The target was the MOSC domain-containing protein from Wenzhouxiangella sp.

Target sequence: MLKYVSLLETRAGGGSRQTGARLKDDGTILIEGHDLGPGVDVFLGAGMTEYEWALSIKPPGVRALKMALACDDDVLAALGQRFSGDASADLQPFLDSNDVPYEFWSRLGE

Starting nanobody, numbered sequentially along the chain: EVQLVESGGGLVQAGGSLRLSCVASGIPVLLLNVAWYRQPPGNERDWVATINLLIASVADSVKGRFTVSRDNAKNTLYLQMNSLEPEDTATYYCWDRQHQIWGQGTLVTVSS

Structure prediction before any mutation:
């Protein structure tokens, strides 16, 4: 059973983008992303070069997620198979369309 | 305090278009994770669209007809609804997922 899976990792133009999913001890899945570099500033302005975010799926939501994925077993492996690379952008719409409850947090920095 | 105010609803004939607005205050709209939901009369709220810095996506049921966008200068989110059908009749809400703040909603009525 995987405890971590990388969904996106790229480096280009002096910046980076990273997204990964982690299974916590309490059964929560934590999906975190971190975008760094001048690409953040180009879209947002004002000297902002860092965007980080987190998406948290508590155990009731993990059960809903497994049903939506048709996954009985290793949920992180299923996420990695379906939502890696360019497909990582499809994860949030997938959760929303299947009524999987989650919490979301983000921060913009310099 | 974060506040969201929807507007732009009204009565429209089938096949018509409307653009809904969600004006944010208390936080720059570019920092928001906002979902549009709709509640048809007598029914539960259904997910329509989500927009944040990562994505701008709509539900399959409205794909090709609805689009979601952001105007940072006006601190406003938009839901453009084209080719409206009577089944699109609902109160439309914007919802800030991070702060769990709902707008008051704007009623869209599509007549045949």

All structures and binding effects described here were predicted by computer, not measured in a laboratory.

## Step 1: L54T

L54T, in the binder's CDR2, reduced predicted binding. Leucine had rested against the target's Y51, W53 and F104, whereas threonine reached only Y51. This aromatic patch seemed to need a longer side chain, and the starting design remained the template for further mutations.

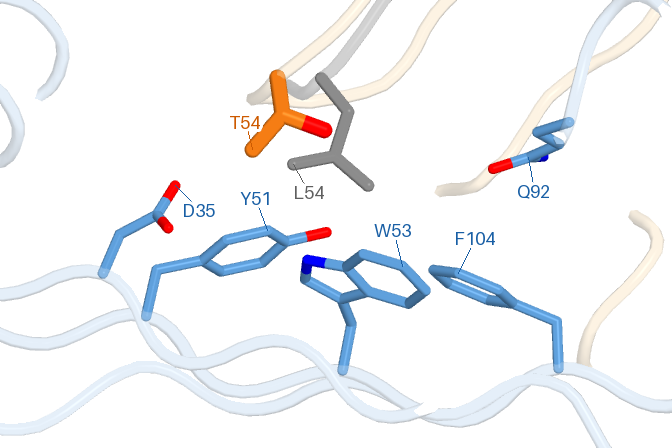
L54T beside target Y51, W53 and F104, with the old side chain gray, the new one orange and target residues blue. The close-ups each come from a single predicted structure, whose polar contacts are dashed; the text counts only contacts that most of the models share.

## Step 2: N33T

In CDR1, N33T was predicted to weaken binding. Threonine preserved asparagine's contact with target F104 but lost its hydrogen bond to target Q92, probably because the hydroxyl could not reach as far as the amide. N33 stayed.

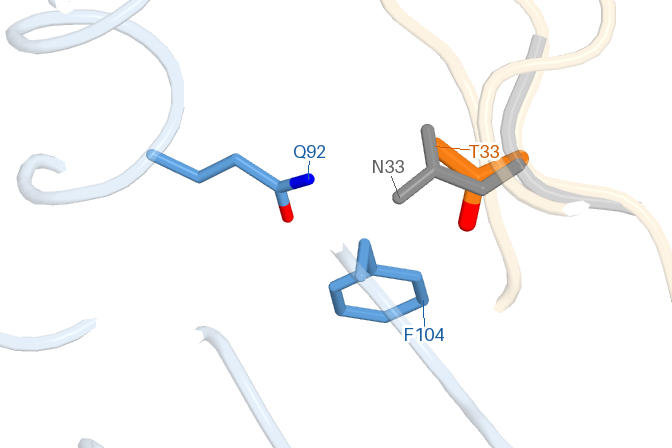
N33T with target Q92 and F104.

## Step 3: T50H

Predicted binding fell sharply with T50H in CDR2. Threonine had formed a hydrogen bond with D96 on a target helix, and the bulkier histidine may have been unable to reproduce it. The variant could not be placed reliably on the target and was dropped.

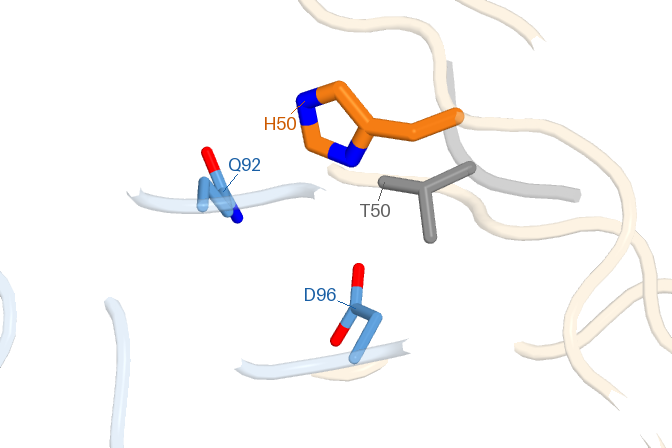
T50H with target Q92 and D96.

## Step 4: R97N

R97N, in CDR3, improved predicted binding. Arginine had made a salt bridge with target D96 and a hydrogen bond to target Y102. Asparagine gave up the salt bridge but still lay against Y102, and it hydrogen-bonded to the target backbone at Y102 and F104.

Elsewhere, binder L31 gained a backbone hydrogen bond to target S106 and binder N52 met target F104, while framework W47 lost touch with target P93. The short amide apparently let the binder settle along the target strand, a fit worth more than the charge pair. This variant became the template.

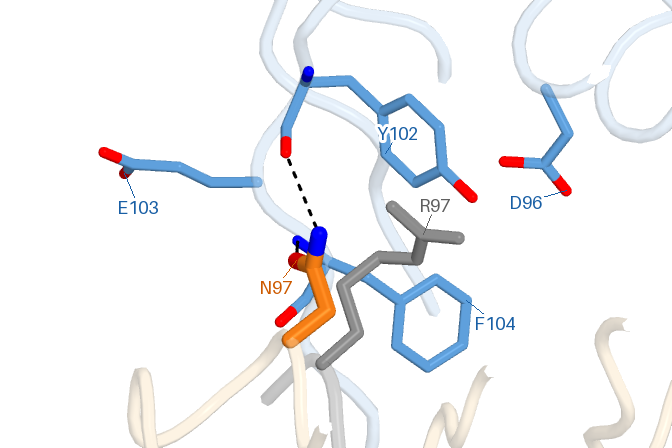
R97N with target D96, Y102, E103 and F104.

## Step 5: L30Q/L53P/L54F

Together, L30Q/L53P/L54F greatly reduced predicted binding. In CDR1, Q30 left the target's L108 and only grazed its L44 and A46. In CDR2, P53 added target F43 to its contacts with L44 and Y51, and F54 added target D35 to Y51 and W53. Lost hydrophobic packing or a loop stiffened by proline could have outweighed those additions, but no single mutation could be blamed. None was kept.

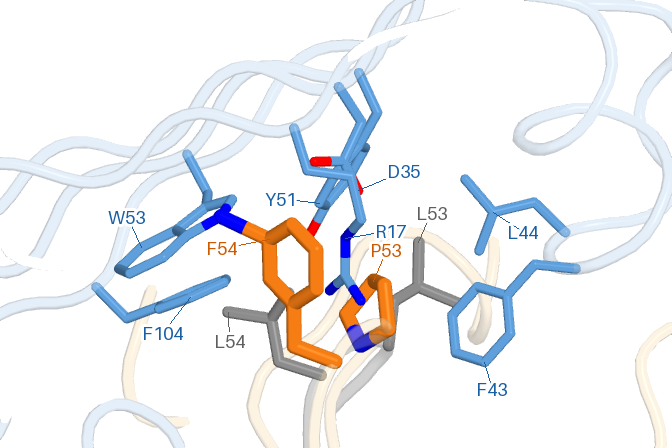
L53P and L54F with target D35, F43, L44, Y51 and W53.

## Step 6: L31E/N33D/S57N

L31E/N33D/S57N was predicted to weaken binding severely. In the template, L31 had contacted target S106 and L108, N33 target Q92 and F104, and CDR2's S57 target P93. The variant had no dependable binding pose and was discarded. New negative charges beside hydrophobic target residues were a plausible cause, though the mutations' effects could not be separated.

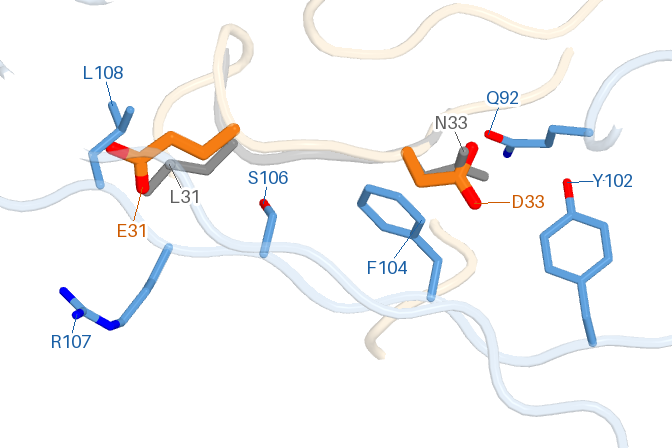
L31E and N33D near target Q92, F104, S106 and L108, with the variant laid onto the template's pose.

## Step 7: I55V

With I55V in CDR2, predicted binding was reduced. Isoleucine had leaned on Q92 and P93 of the target helix. Valine, one carbon smaller, touched only P93, suggesting that enough length to reach Q92 mattered. The template kept I55.

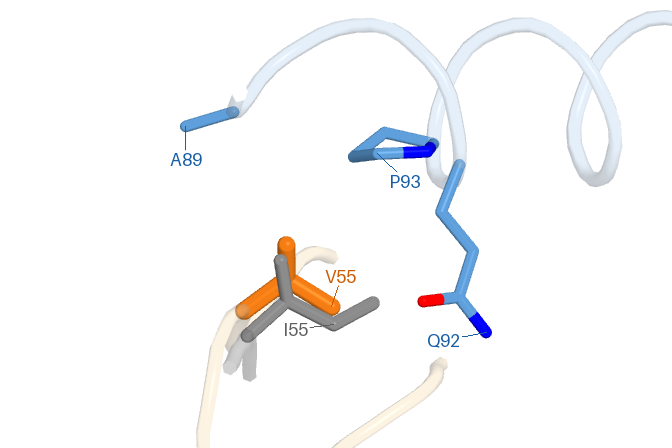
I55V with target A89, Q92 and P93.

## Step 8: L54R

L54R was predicted to strengthen binding. Arginine maintained leucine's packing against target Y51 and W53 and added a hydrogen bond to target Q92, while neighboring binder L53 gained contact with target L108. Unlike the earlier threonine, arginine could lay a long stem across the rings and still offer a polar tip, which likely explained the gain. The mutation joined R97N in the template.

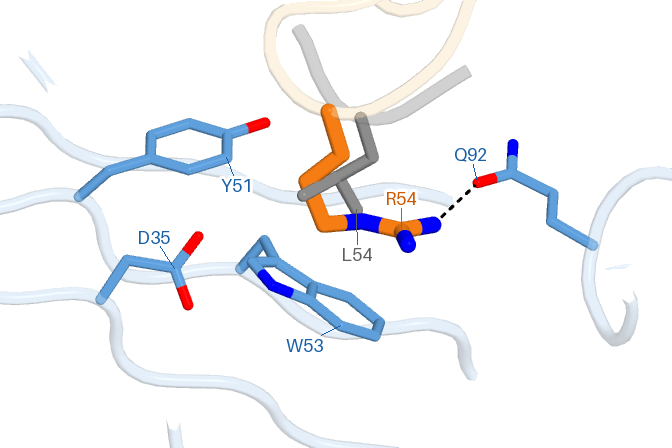
L54R with target D35, Y51, W53 and Q92.

## Step 9: I55L

I55L left predicted binding essentially unchanged. Both isomers packed against target Q92, consistent with size mattering more here than the position of the branch. The template stayed as it was.

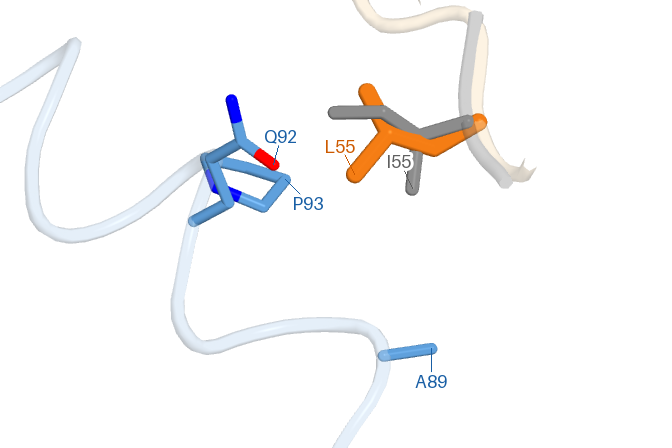
I55L with target A89, Q92 and P93.

## Step 10: L31F

Predicted binding was reduced by L31F in CDR1. Phenylalanine retained the backbone hydrogen bond to target S106 and the contact with target L108, but binder L30 no longer touched L108. The larger ring may have displaced its neighbor, and L31 was retained.

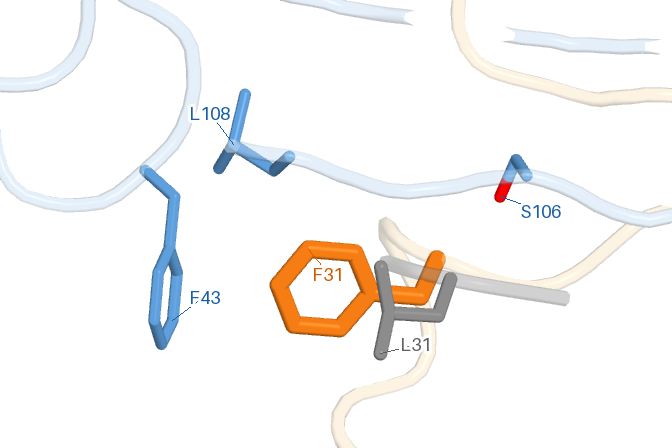
L31F with target F43, S106 and L108.

## Step 11: N33D

On its own, N33D greatly reduced predicted binding. Aspartate still hydrogen-bonded to target Q92 and touched target F104, but the surrounding interface shifted. Binder L31 and N97 lost their hydrogen bonds to target S106 and the Y102 backbone, respectively, and binder N52 left F104.

New contacts from binder W47, I55 and N97 to target P93, A89 and Y102, respectively, did not compensate. Partly burying a negative charge beside an aromatic ring was probably costly, which may also have contributed in step 6. The neutral amide stayed.

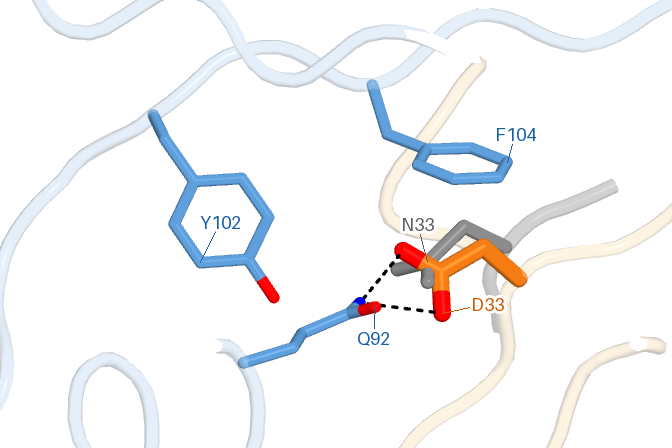
N33D with target Q92, Y102 and F104.

## Step 12: L30I

L30I made no appreciable difference to predicted binding. Isoleucine covered target L108 as leucine had, and binder N97 lost a contact with target E103 at no evident cost. Either hydrophobic side chain seemed adequate, and the template kept L30.

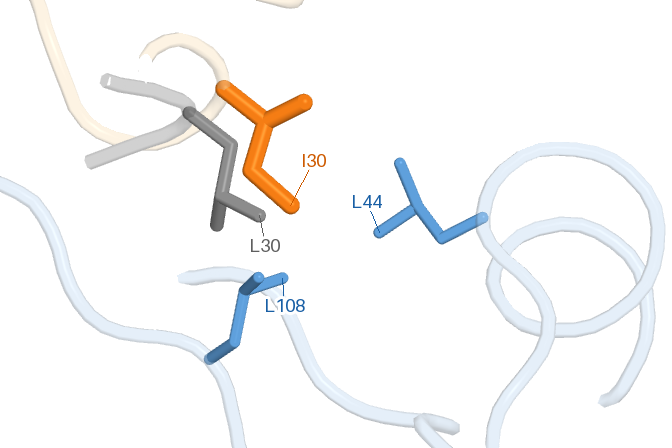
L30I with target L44 and L108.

## Step 13: N52F

N52F, in CDR2, was predicted to weaken binding substantially. Asparagine had hydrogen-bonded to target Q92 while touching target F104. Phenylalanine could not supply that bond and may have been too large for the space. No reliable complex emerged, and the mutation was set aside.

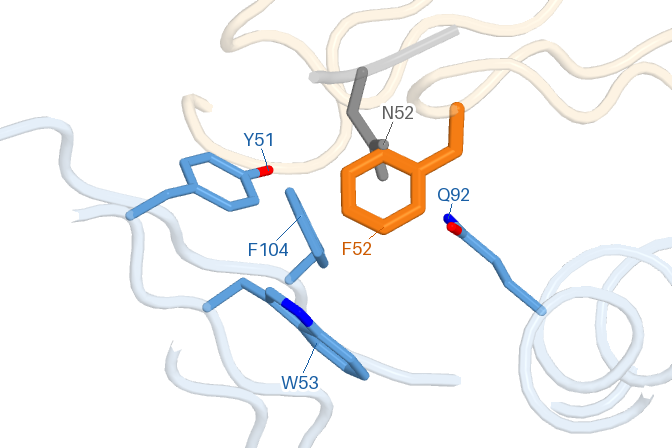
N52F with target Y51, W53, Q92 and F104.

## Step 14: N52S

With N52S, predicted binding dropped steeply. Serine made no lasting contact with the target, losing both Q92 and F104, and binder L53 slipped off target L108. Taken with step 13, this suggested that the site needed asparagine's combination of reach and polarity. N52 stayed.

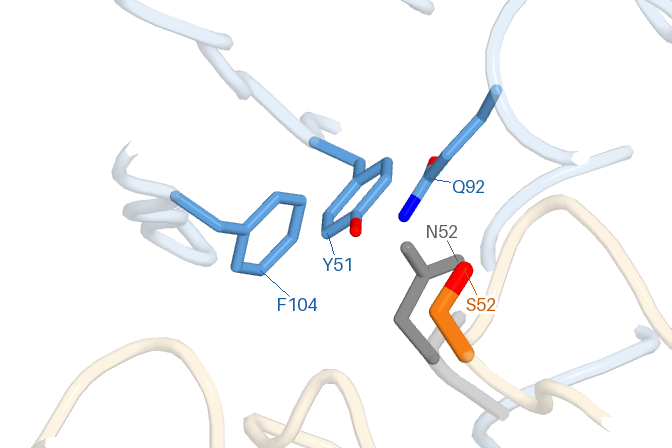
N52S with target Y51, Q92 and F104.

## Step 15: T50V

T50V caused a large reduction in predicted binding, and the variant's position on the target was uncertain. Valine resembles threonine in shape but has a methyl in place of the hydroxyl. Bulk alone was therefore an unlikely explanation, pointing to the hydrogen bond with target D96 as the reason to keep T50.

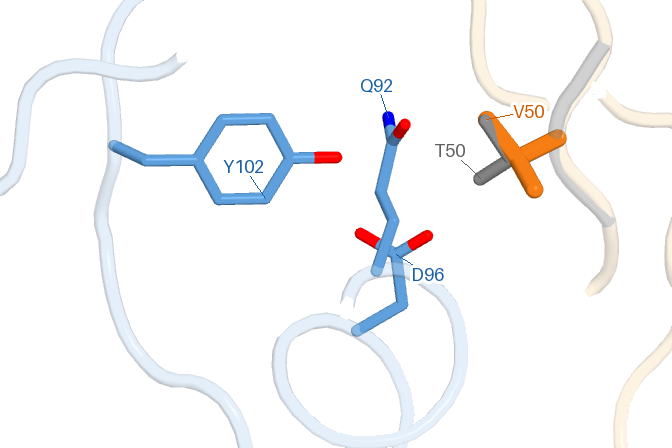
T50V near target Q92, D96 and Y102, with the variant laid onto the template's pose.

## Step 16: I55L/Q98R/H99N

I55L/Q98R/H99N improved predicted binding. L55 lay against target Q92 as isoleucine had. In CDR3, Q98 had touched target F104 and W105, whereas R98 kept F104 and hydrogen-bonded to the backbone of target S106. Neither H99 nor N99 made steady contact with the target.

Binder N97 also gained a backbone-to-backbone hydrogen bond with target F104, although binder N52, L53 and N97 lost contacts with target F104, L108 and E103, respectively. Since I55L alone had been neutral, tighter pairing of CDR3 with the target strand was a likely explanation, but Q98R and H99N were never tested separately. All three mutations were kept.

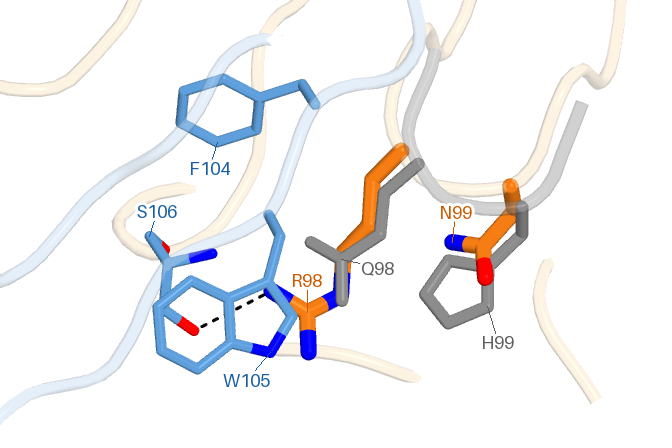
Q98R and H99N with target F104, W105 and S106.

## What the predictions favored

The best design carried L54R/I55L/R97N/Q98R/H99N and was predicted to bind far better than the starting nanobody, with a confidently modelled interface.

Final sequence: EVQLVESGGGLVQAGGSLRLSCVASGIPVLLLNVAWYRQPPGNERDWVATINLRLASVADSVKGRFTVSRDNAKNTLYLQMNSLEPEDTATYYCWDNRNQIWGQGTLVTVSS

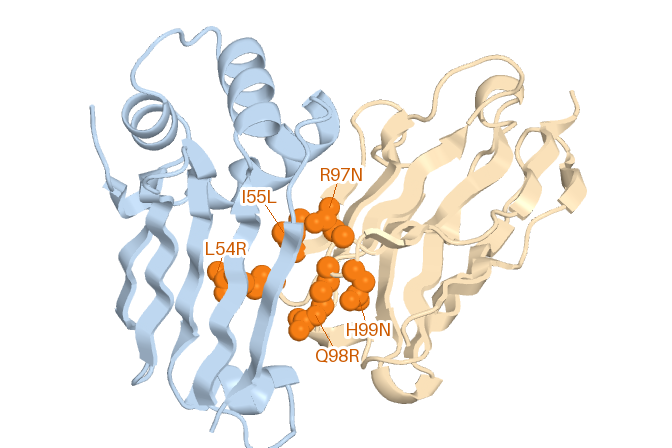
The final complex, with the target pale blue, the binder pale orange and side chains that differ from the start as orange spheres.

Against the target helix, the predictions favored compact, neutral hydrogen-bonding side chains: binder N33 and N52 for target Q92, and binder T50 for target D96. Isoleucine or leucine at binder position 55 supplied packing beside them. Along the target's Y102 to S106 stretch, they favored backbone hydrogen bonds from binder L31, N97 and R98, with asparagine at 97 preferred to a salt-bridging arginine.

The target's Y51 and W53 suited a long side chain at binder position 54. In the final model, R54 covered both rings and formed a salt bridge with target D35, despite the like charge of target R17 nearby. Target L108 suited aliphatic partners at binder positions 30 and 31.

The predictions argued against shortening binder residues 52, 54 or 55, placing rings at 31, 50 or 52, removing the hydroxyl at 50, and replacing the amide at 33 with either threonine or a negatively charged aspartate.